# Remodelling a helical minibinder against a DUF559 protein

The target is a DUF559 domain-containing protein from Hyphomicrobiales: MQGEPVRYQPPASHRSHAREMRKDATKAENLLWQAVRRSQLEGLSFRRQYPLDGYILDFVCFRPKLIVEVDGGQHAGSASDTRRDAHFRQNGFTVLRFWNDDVVRNIDGVCAQILAAVGKRR

The starting design is an 82-residue minibinder: SDEDRATVLMLAHFARVIRREARRTGSAELRELARELERLRRAAKRDAGAVDRRRVREVVARTRERSTARGLARVFYRFFAQ

Structure prediction before any mutation:
């Protein structure tokens, strides 16, 4: 009797959900990068995926000191995020966090919030 | 002041967004609103302390129902609230 080996496959909804989450996170980061790259957001010079002080920052601008993080899922308020944010705030950075969905659905509003924070610094 | 710089930056951004949408949609109303925002931006650049915040809120309110920039308008309302 011949047959193919039986292999476990997770339910289609699980694979589709995981792929959608990765796609949304990539989309959100890419959308924000496209909005800020080449100094196009009012002359601000952003770097992406930037290593600093033992962390990897999603987006950072040094003049003025500004960090922007794009956050997925229900990770807000973790102890690790709290320590990271406190560290950079103590070193003069403004730290902004946006949900992936907010970036995707309201990129112009996200950019406006970045500019508001920049304008209030000094 | 810090608030003055933010006002100029925010008006520049809003004008750019509404102008882009006006081009995309062909809307004469959005084109006129973009011109109004640009005038406010220029006035703010010359003297940001003299910007009429009530006028800014009026212009932003008029865009809210005519464009996909409702999220942007909400951010502006919070920034220009008293």
């Amino acid at each position: 009797m011949q047959g193919e080996p039986v292999r476990y496959q997770p339910p289609a909804s699980h694979r589709s959900h995981a792929r959608e989450m990765r796609k949304d996170a990539t989309k959100a980061e890419n959308l924000l990068w496209q909005a800020v790259r080449r100094s196009q957001l009012e002359g601000l010079s952003f770097r992406r995926q930037y290593p600093l002080d033992g962390y990897i920052l999603d987006f950072v601008c040094f003049r003025p000191k500004l960090i922007v993080e794009v956050d997925g899922g229900q990770h807000a308020g973790s102890a690790s995020d709290t320590r990271r944010d406190a560290h950079f705030r103590q070193n003069g950075f403004t730290v902004l966090r946006f949900w992936n969905d907010d970036v995707v659905r309201n990129i112009d509003g996200v950019c406006a919030q970045i500019l508001a924070a920049v304008g209030k610094r000094r | 002041s810090d608030e003055d710089r933010a006002t100029v930056l925010m008006l520049a951004h809003f004008a750019r967004v509404i102008r882009r949408e006006a081009r995309r949609t062909g809307s004469a109303e959005l084109r006129e609103l973009a011109r109004e925002l640009e005038r406010l931006r220029r006035a703010a650049k010359r003297d940001a302390g003299a910007v009429d915040r009530r006028r800014v809120r009026e212009v932003v309110a008029r865009t809210r129902e005519r464009s996909t920039a409702r999220g942007l308008a909400r951010v502006f309302y919070r920034f220009f609230a008293q």

The binder rests its first and fourth helices against a helical stretch of the target, Asp108 to Gly119. From helix 1, Leu9, Met10 and His13 cover a largely nonpolar surface around target Leu115, while Arg20 forms a salt bridge with target Asp108. Helix 4 adds Leu72, Val75 and Phe79 alongside.

All structures and effects described here come from comparing computed models, not from measurement. Each round changes the binder's parent sequence, meaning the best design so far.

## Round 1: Arg16Tyr and Val75Ile

Arg16 in helix 1 has no steady partner, while Val75 touches target Gly109 and Gln113. With tyrosine and isoleucine in their places, predicted binding comes out far weaker than for the parent sequence. The variant has no reliable placement, so its contacts cannot reveal which change is responsible.

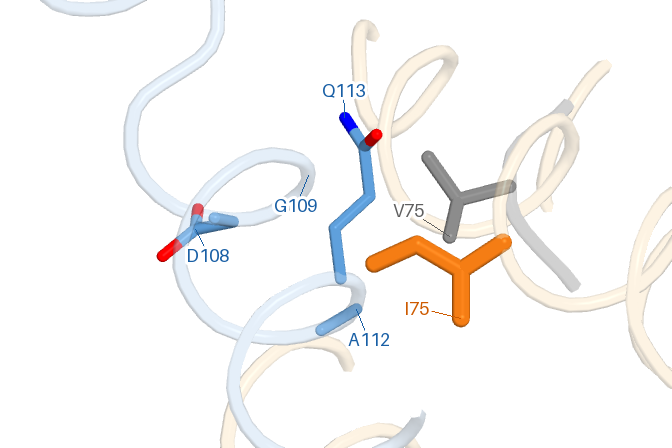
Val75Ile overlaid on the parent's pose, with the old side chain gray, the new one orange and target Asp108, Gly109, Ala112 and Gln113 blue. The close-ups each come from a single predicted structure, whose polar contacts are dashed; the description keeps to bonds found in a majority of the models.

## Round 2: Asp2Gln, Leu9Phe, Arg16Glu and Phe79Leu

Here changes in both contacting helices are examined. Asp2 touches target Lys120, Leu9 meets target Glu42, Leu115 and Val118, Phe79 covers target Ala116 and Lys120, and Arg16 is free. Modelled binding is greatly diminished. Reshaping two hydrophobic contacts together may spoil the fit.

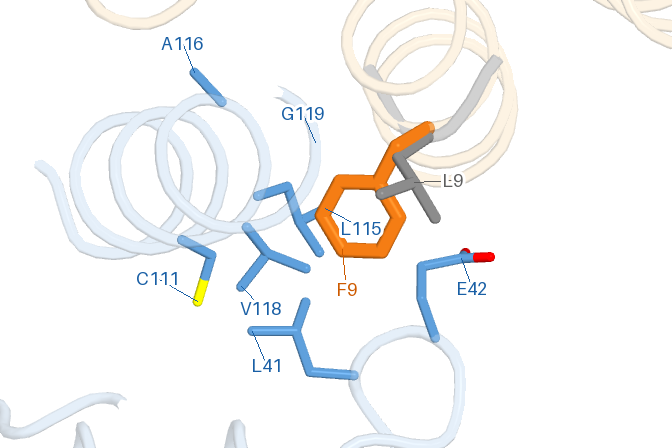
Leu9Phe overlaid on the parent's pose, near target Glu42, Leu115 and Val118.

## Round 3: Glu3Met, Arg20Met, Val75Thr and Phe79Ala

These changes replace Glu3, which grazes target Gly119, the salt-bridging Arg20, and the helix 4 contacts Val75 and Phe79. The binder is predicted to underperform the parent sequence by a wide margin. Methionine cannot pair with target Asp108, threonine adds polarity and alanine removes a ring, any of which could contribute.

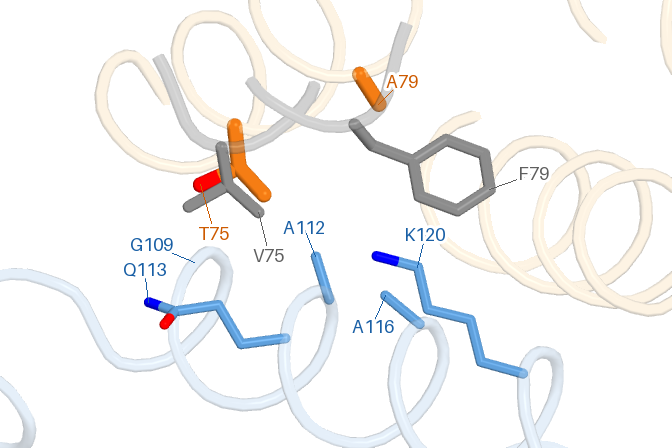
Val75Thr and Phe79Ala beside target Gly109, Gln113, Ala116 and Lys120.

## Round 4: Leu9Ala, Met10Tyr, Arg74His and Val75Leu

Leu9 and Met10 lie against target Leu115 and Ala116 respectively, Arg74 brushes target Asn106, and Val75 covers target Gly109. With all four replaced, computed binding comes out much weaker. Shrinking one packed side chain while enlarging two others may leave the surfaces mismatched.

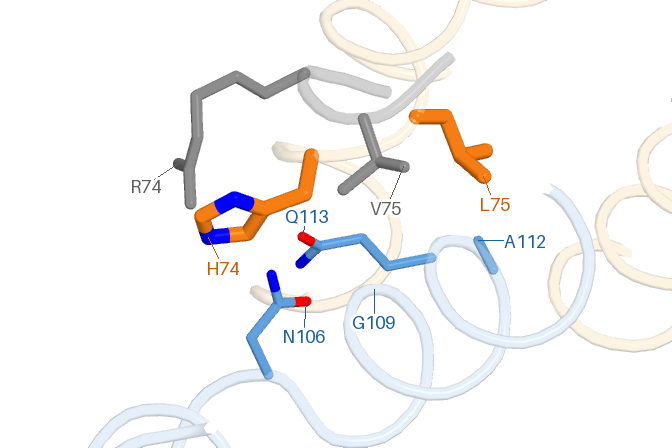
Arg74His and Val75Leu superimposed on the parent's pose, near target Asn106, Gly109 and Gln113.

## Round 5: Val75Ala

Here Val75Ala is examined alone, trimming the side chain that meets target Gly109 and Gln113. Predicted binding is sharply diminished, and no dependable complex emerges. Because glycine has no side chain, the valine's methyl groups probably fill space that alanine leaves empty.

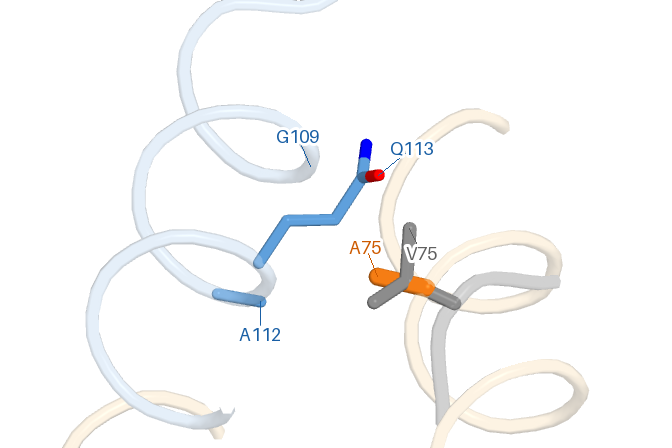
Val75Ala opposite target Gly109, Ala112 and Gln113.

## Round 6: His13Phe, Arg55Glu and Ala69Asn

His13 hydrogen-bonds to the backbone of target Asp108 and touches target Cys111, Ala112 and Leu115. Arg55 in helix 3 and Ala69 in a loop have no lasting partners. The changed binder is predicted to outperform the parent sequence, and all three changes are kept.

Phe13 gives up the hydrogen bond but retains those neighbours and also reaches target Leu41 and Glu42. Asn69 forms its own hydrogen bond to target Asp108. Elsewhere, Met10 gains target Leu115 and Phe76 gains target Ala112, while Asp2 leaves target Lys120 and Arg5 loses its hydrogen bonds to the target backbone. A nonpolar ring plausibly suits this hydrophobic patch better than histidine, although Asn69 may share the credit.

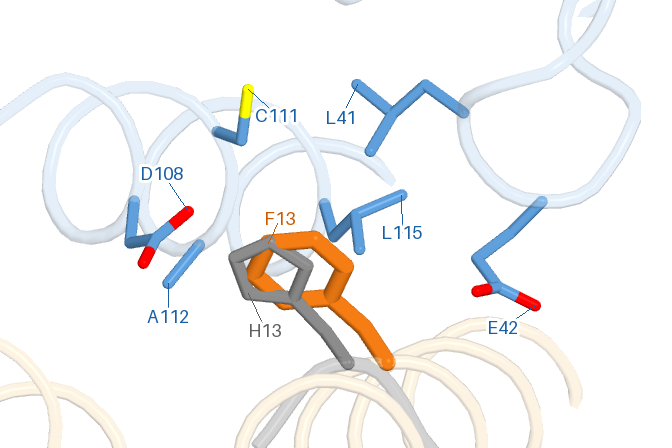
His13Phe among target Leu41, Glu42, Asp108, Cys111, Ala112 and Leu115.

## Round 7: Met10Ile, Val17Ile and Val75Ala

Met10 now spans target Ala112, Leu115 and Ala116, Val17 touches target Asp108, and Val75 meets target Ala112 and Gln113. With these changes, modelled binding comes out far weaker. Val75Ala, already costly alone, may be explanation enough.

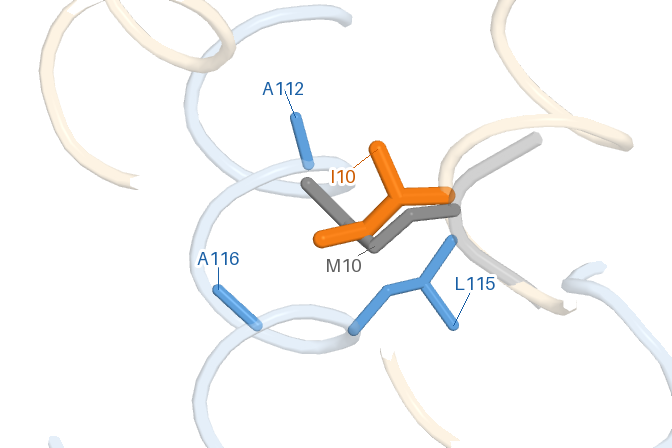
Met10Ile against target Ala112, Leu115 and Ala116.

## Round 8: Arg5Met, Leu9Gln, Val17Tyr and Phe76Gln

Here four contact positions are examined: Arg5 and Leu9 share target Val118, Val17 meets target Asp108, and Phe76 touches target Ala112. Expected binding is strongly diminished. One possible cause is the polar amide of Gln9 facing a mostly nonpolar surface.

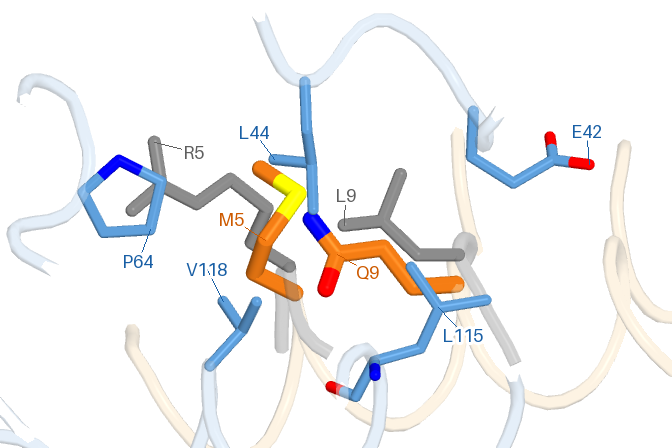
Leu9Gln and Arg5Met overlaid on the parent's pose, near target Glu42, Leu115 and Val118.

## Round 9: Met10Pro, Phe13Trp and Arg16Phe

Met10 and Phe13 both touch target Ala112 and Leu115. Arg16 now forms a salt bridge with target Glu42 and hydrogen-bonds to the backbone of target Gln40. In the prediction, this variant falls far short of the parent sequence. Proline may distort helix 1, tryptophan may crowd its site, and phenylalanine cannot reproduce arginine's polar bonds.

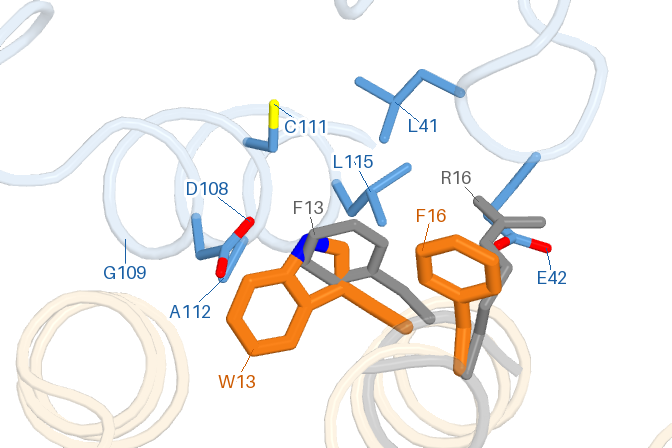
Phe13Trp and Arg16Phe superimposed on the parent's pose, near target Leu41, Glu42 and Cys111.

## Round 10: Asp2Ser, Glu3Arg, Leu9Ile and Arg16Asp

Asp2 touches target Gly119, which Glu3 only skims, while Leu9 and Arg16 both engage target Glu42. With these replacements, predicted binding comes out much weaker. Asp16 may repel the glutamate that arginine attracted, though its effect is not isolated.

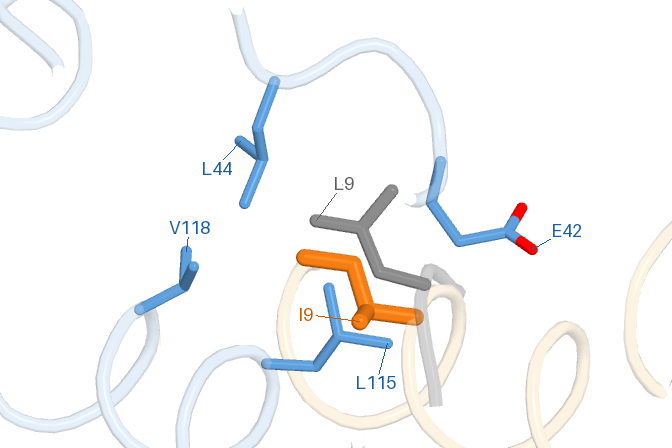
Leu9Ile overlaid on the parent's pose, near target Glu42, Leu44, Leu115 and Val118.

## Round 11: Met10Leu

Here Met10Leu is examined, at the position covering target Ala112, Leu115 and Ala116. Predicted binding is enhanced, and the change joins the parent sequence.

Leu10 keeps the same partners, while Leu72 and Phe76 lose touch with target Asp108 and Ala112 respectively. The gain may therefore reflect quality of fit: leucine favours helices and has less flexibility to lose on burial than methionine.

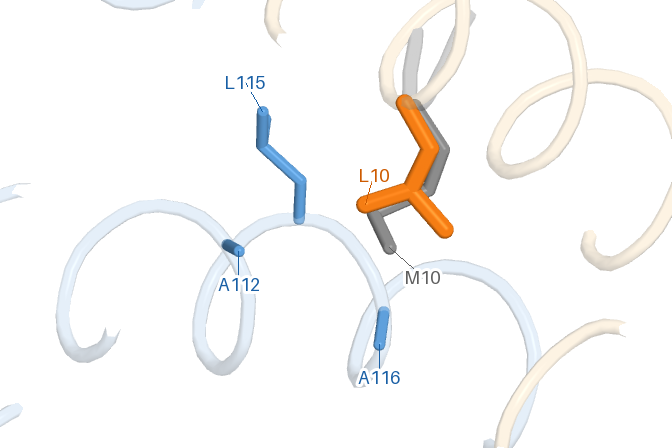
Met10Leu against target Ala112, Leu115 and Ala116.

## Round 12: Phe14Ala and Thr63Ile

Neither Phe14 in helix 1 nor Thr63 in helix 3 steadily touches the target. With alanine and isoleucine there, the binder is predicted to outperform the parent sequence, and both are carried forward. The new residues also lack steady partners, so contacts do not explain the gain. The binder's own helices may pack differently.

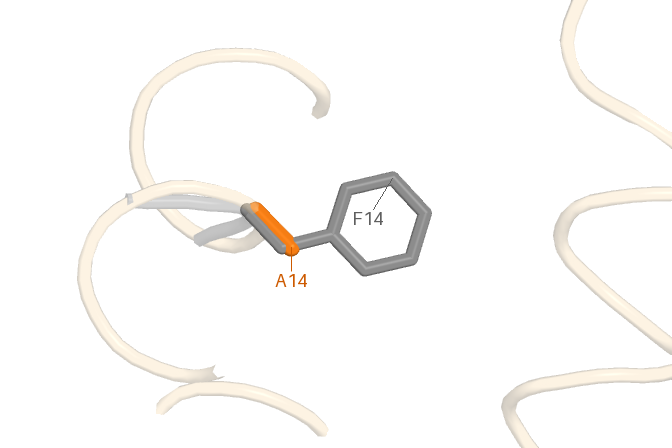
Phe14Ala, with no target residue near enough to draw.

## Round 13: Leu9Tyr and Asn69Arg

Leu9 nestles among target Glu42, Leu115 and Val118, and Asn69 hydrogen-bonds to target Asp108. With both enlarged, computed binding comes out far weaker. Tyrosine may be too bulky, or arginine too long to replace asparagine despite its complementary charge.

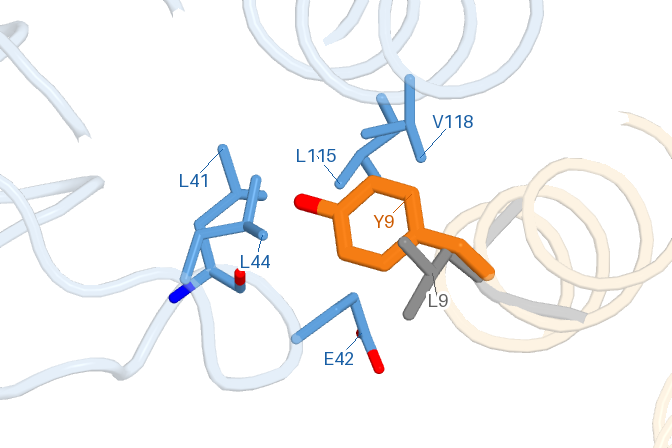
Leu9Tyr overlaid on the parent's pose, near target Glu42, Leu115 and Val118.

## Round 14: Ala28Pro, Arg64Ala, Phe76Met and Phe79Trp

Of the residues examined here, only Phe79 has a steady contact, with target Ala116. Modelled binding is enhanced, and all four changes are retained.

Trp79 extends from target Ala116 to Gly119 and Arg121, making a backbone hydrogen bond with the latter. Binder Asp2 gains a salt bridge with target Lys120, and Glu3 meets target Arg121. The broader ring is a plausible source of the gain, although the other three changes, still out of contact, could act through the fold.

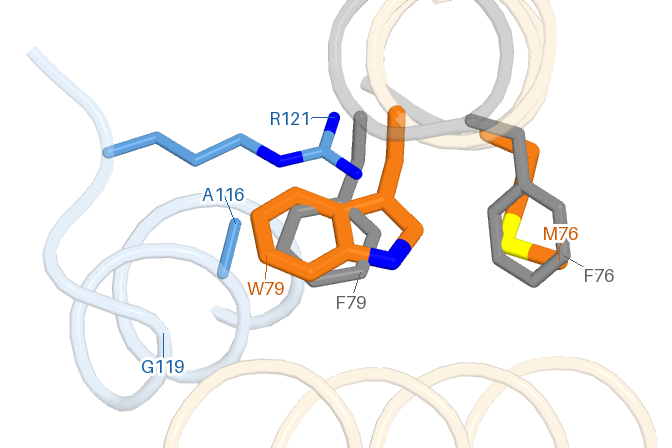
Phe79Trp and Phe76Met with target Ala116, Gly119 and Arg121.

## Round 15: Arg5Lys and Leu10Lys

Arg5 leans on target Val118, and Leu10 covers target Ala112, Leu115 and Ala116. With lysine at both, the binder is expected to underperform the parent sequence severely. Placing the charge of Lys10 against nonpolar side chains is the likelier cause.

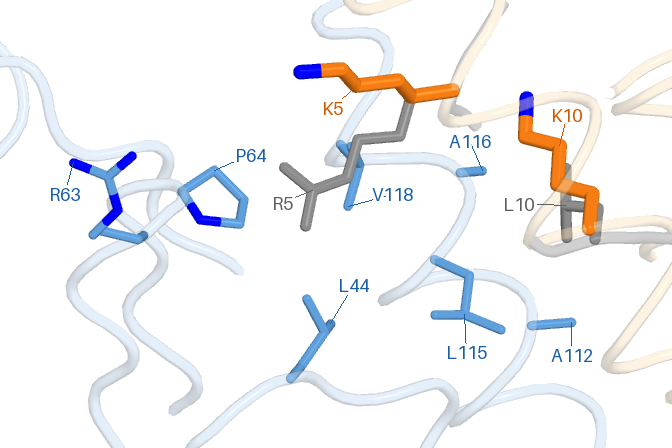
Leu10Lys and Arg5Lys superimposed on the parent's pose, near target Ala112, Leu115, Ala116 and Val118.

## Round 16: Leu9Tyr and Val75Leu

Leu9 still meets target Glu42, Leu115 and Val118, while Val75 sits on target Gly109, Ala112 and Gln113. With these larger replacements, predicted binding comes out far weaker, and neither is kept. One or both sites may lack room for the added bulk.

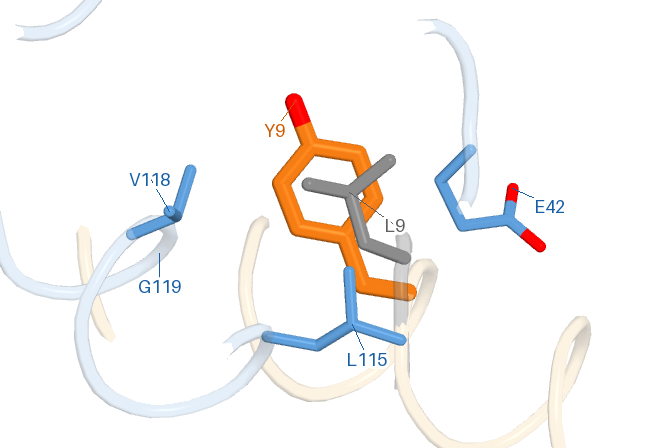
Leu9Tyr beside target Glu42, Leu115, Val118 and Gly119.

## The resulting design

The best design is that of round 14: SDEDRATVLLLAFAARVIRREARRTGSPELRELARELERLRRAAKRDAGAVDRREVREVVARIAERSTNRGLARVMYRWFAQ

It carries Met10Leu, His13Phe, Phe14Ala, Ala28Pro, Arg55Glu, Thr63Ile, Arg64Ala, Ala69Asn, Phe76Met and Phe79Trp. Its interface is modelled with confidence, and its predicted binding is far better than that of the starting design.

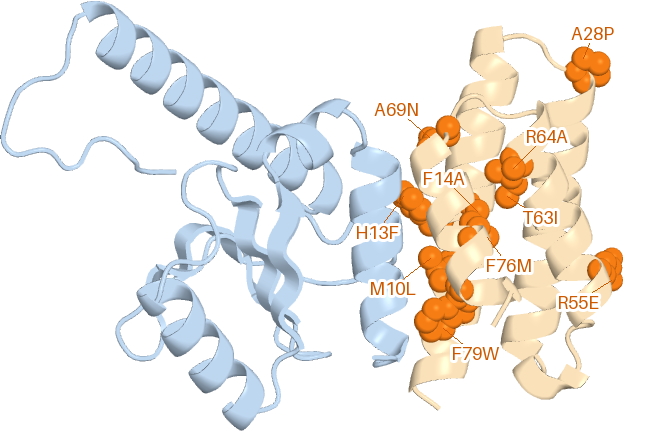
The final complex, with the target pale blue, the binder pale orange and side chains that differ from the start as orange spheres.

## What this target wants from a binder

The predictions favour a closely fitted nonpolar face over target Ala112, Leu115 and Ala116. The binder supplies it with leucines at 9 and 10, phenylalanine at 13, valine at 75 and tryptophan at 79. Single changes support leucine over methionine at 10 and valine over alanine at 75, while the other preferences are inferred from grouped changes.

Around this face, the favoured design answers the target's charges. Binder Arg20 and Asn69 engage target Asp108, binder Arg16 pairs with target Glu42, and binder Asp2 and Glu3 pair with target Lys120 and Arg121.

The predictions argue against trimming Val75 and, less directly, against lysine or proline at 10. Every variant that replaces Leu9, Arg16 or Val75 fares far worse in the models, though nearly always alongside other changes, so these residues are best left in place.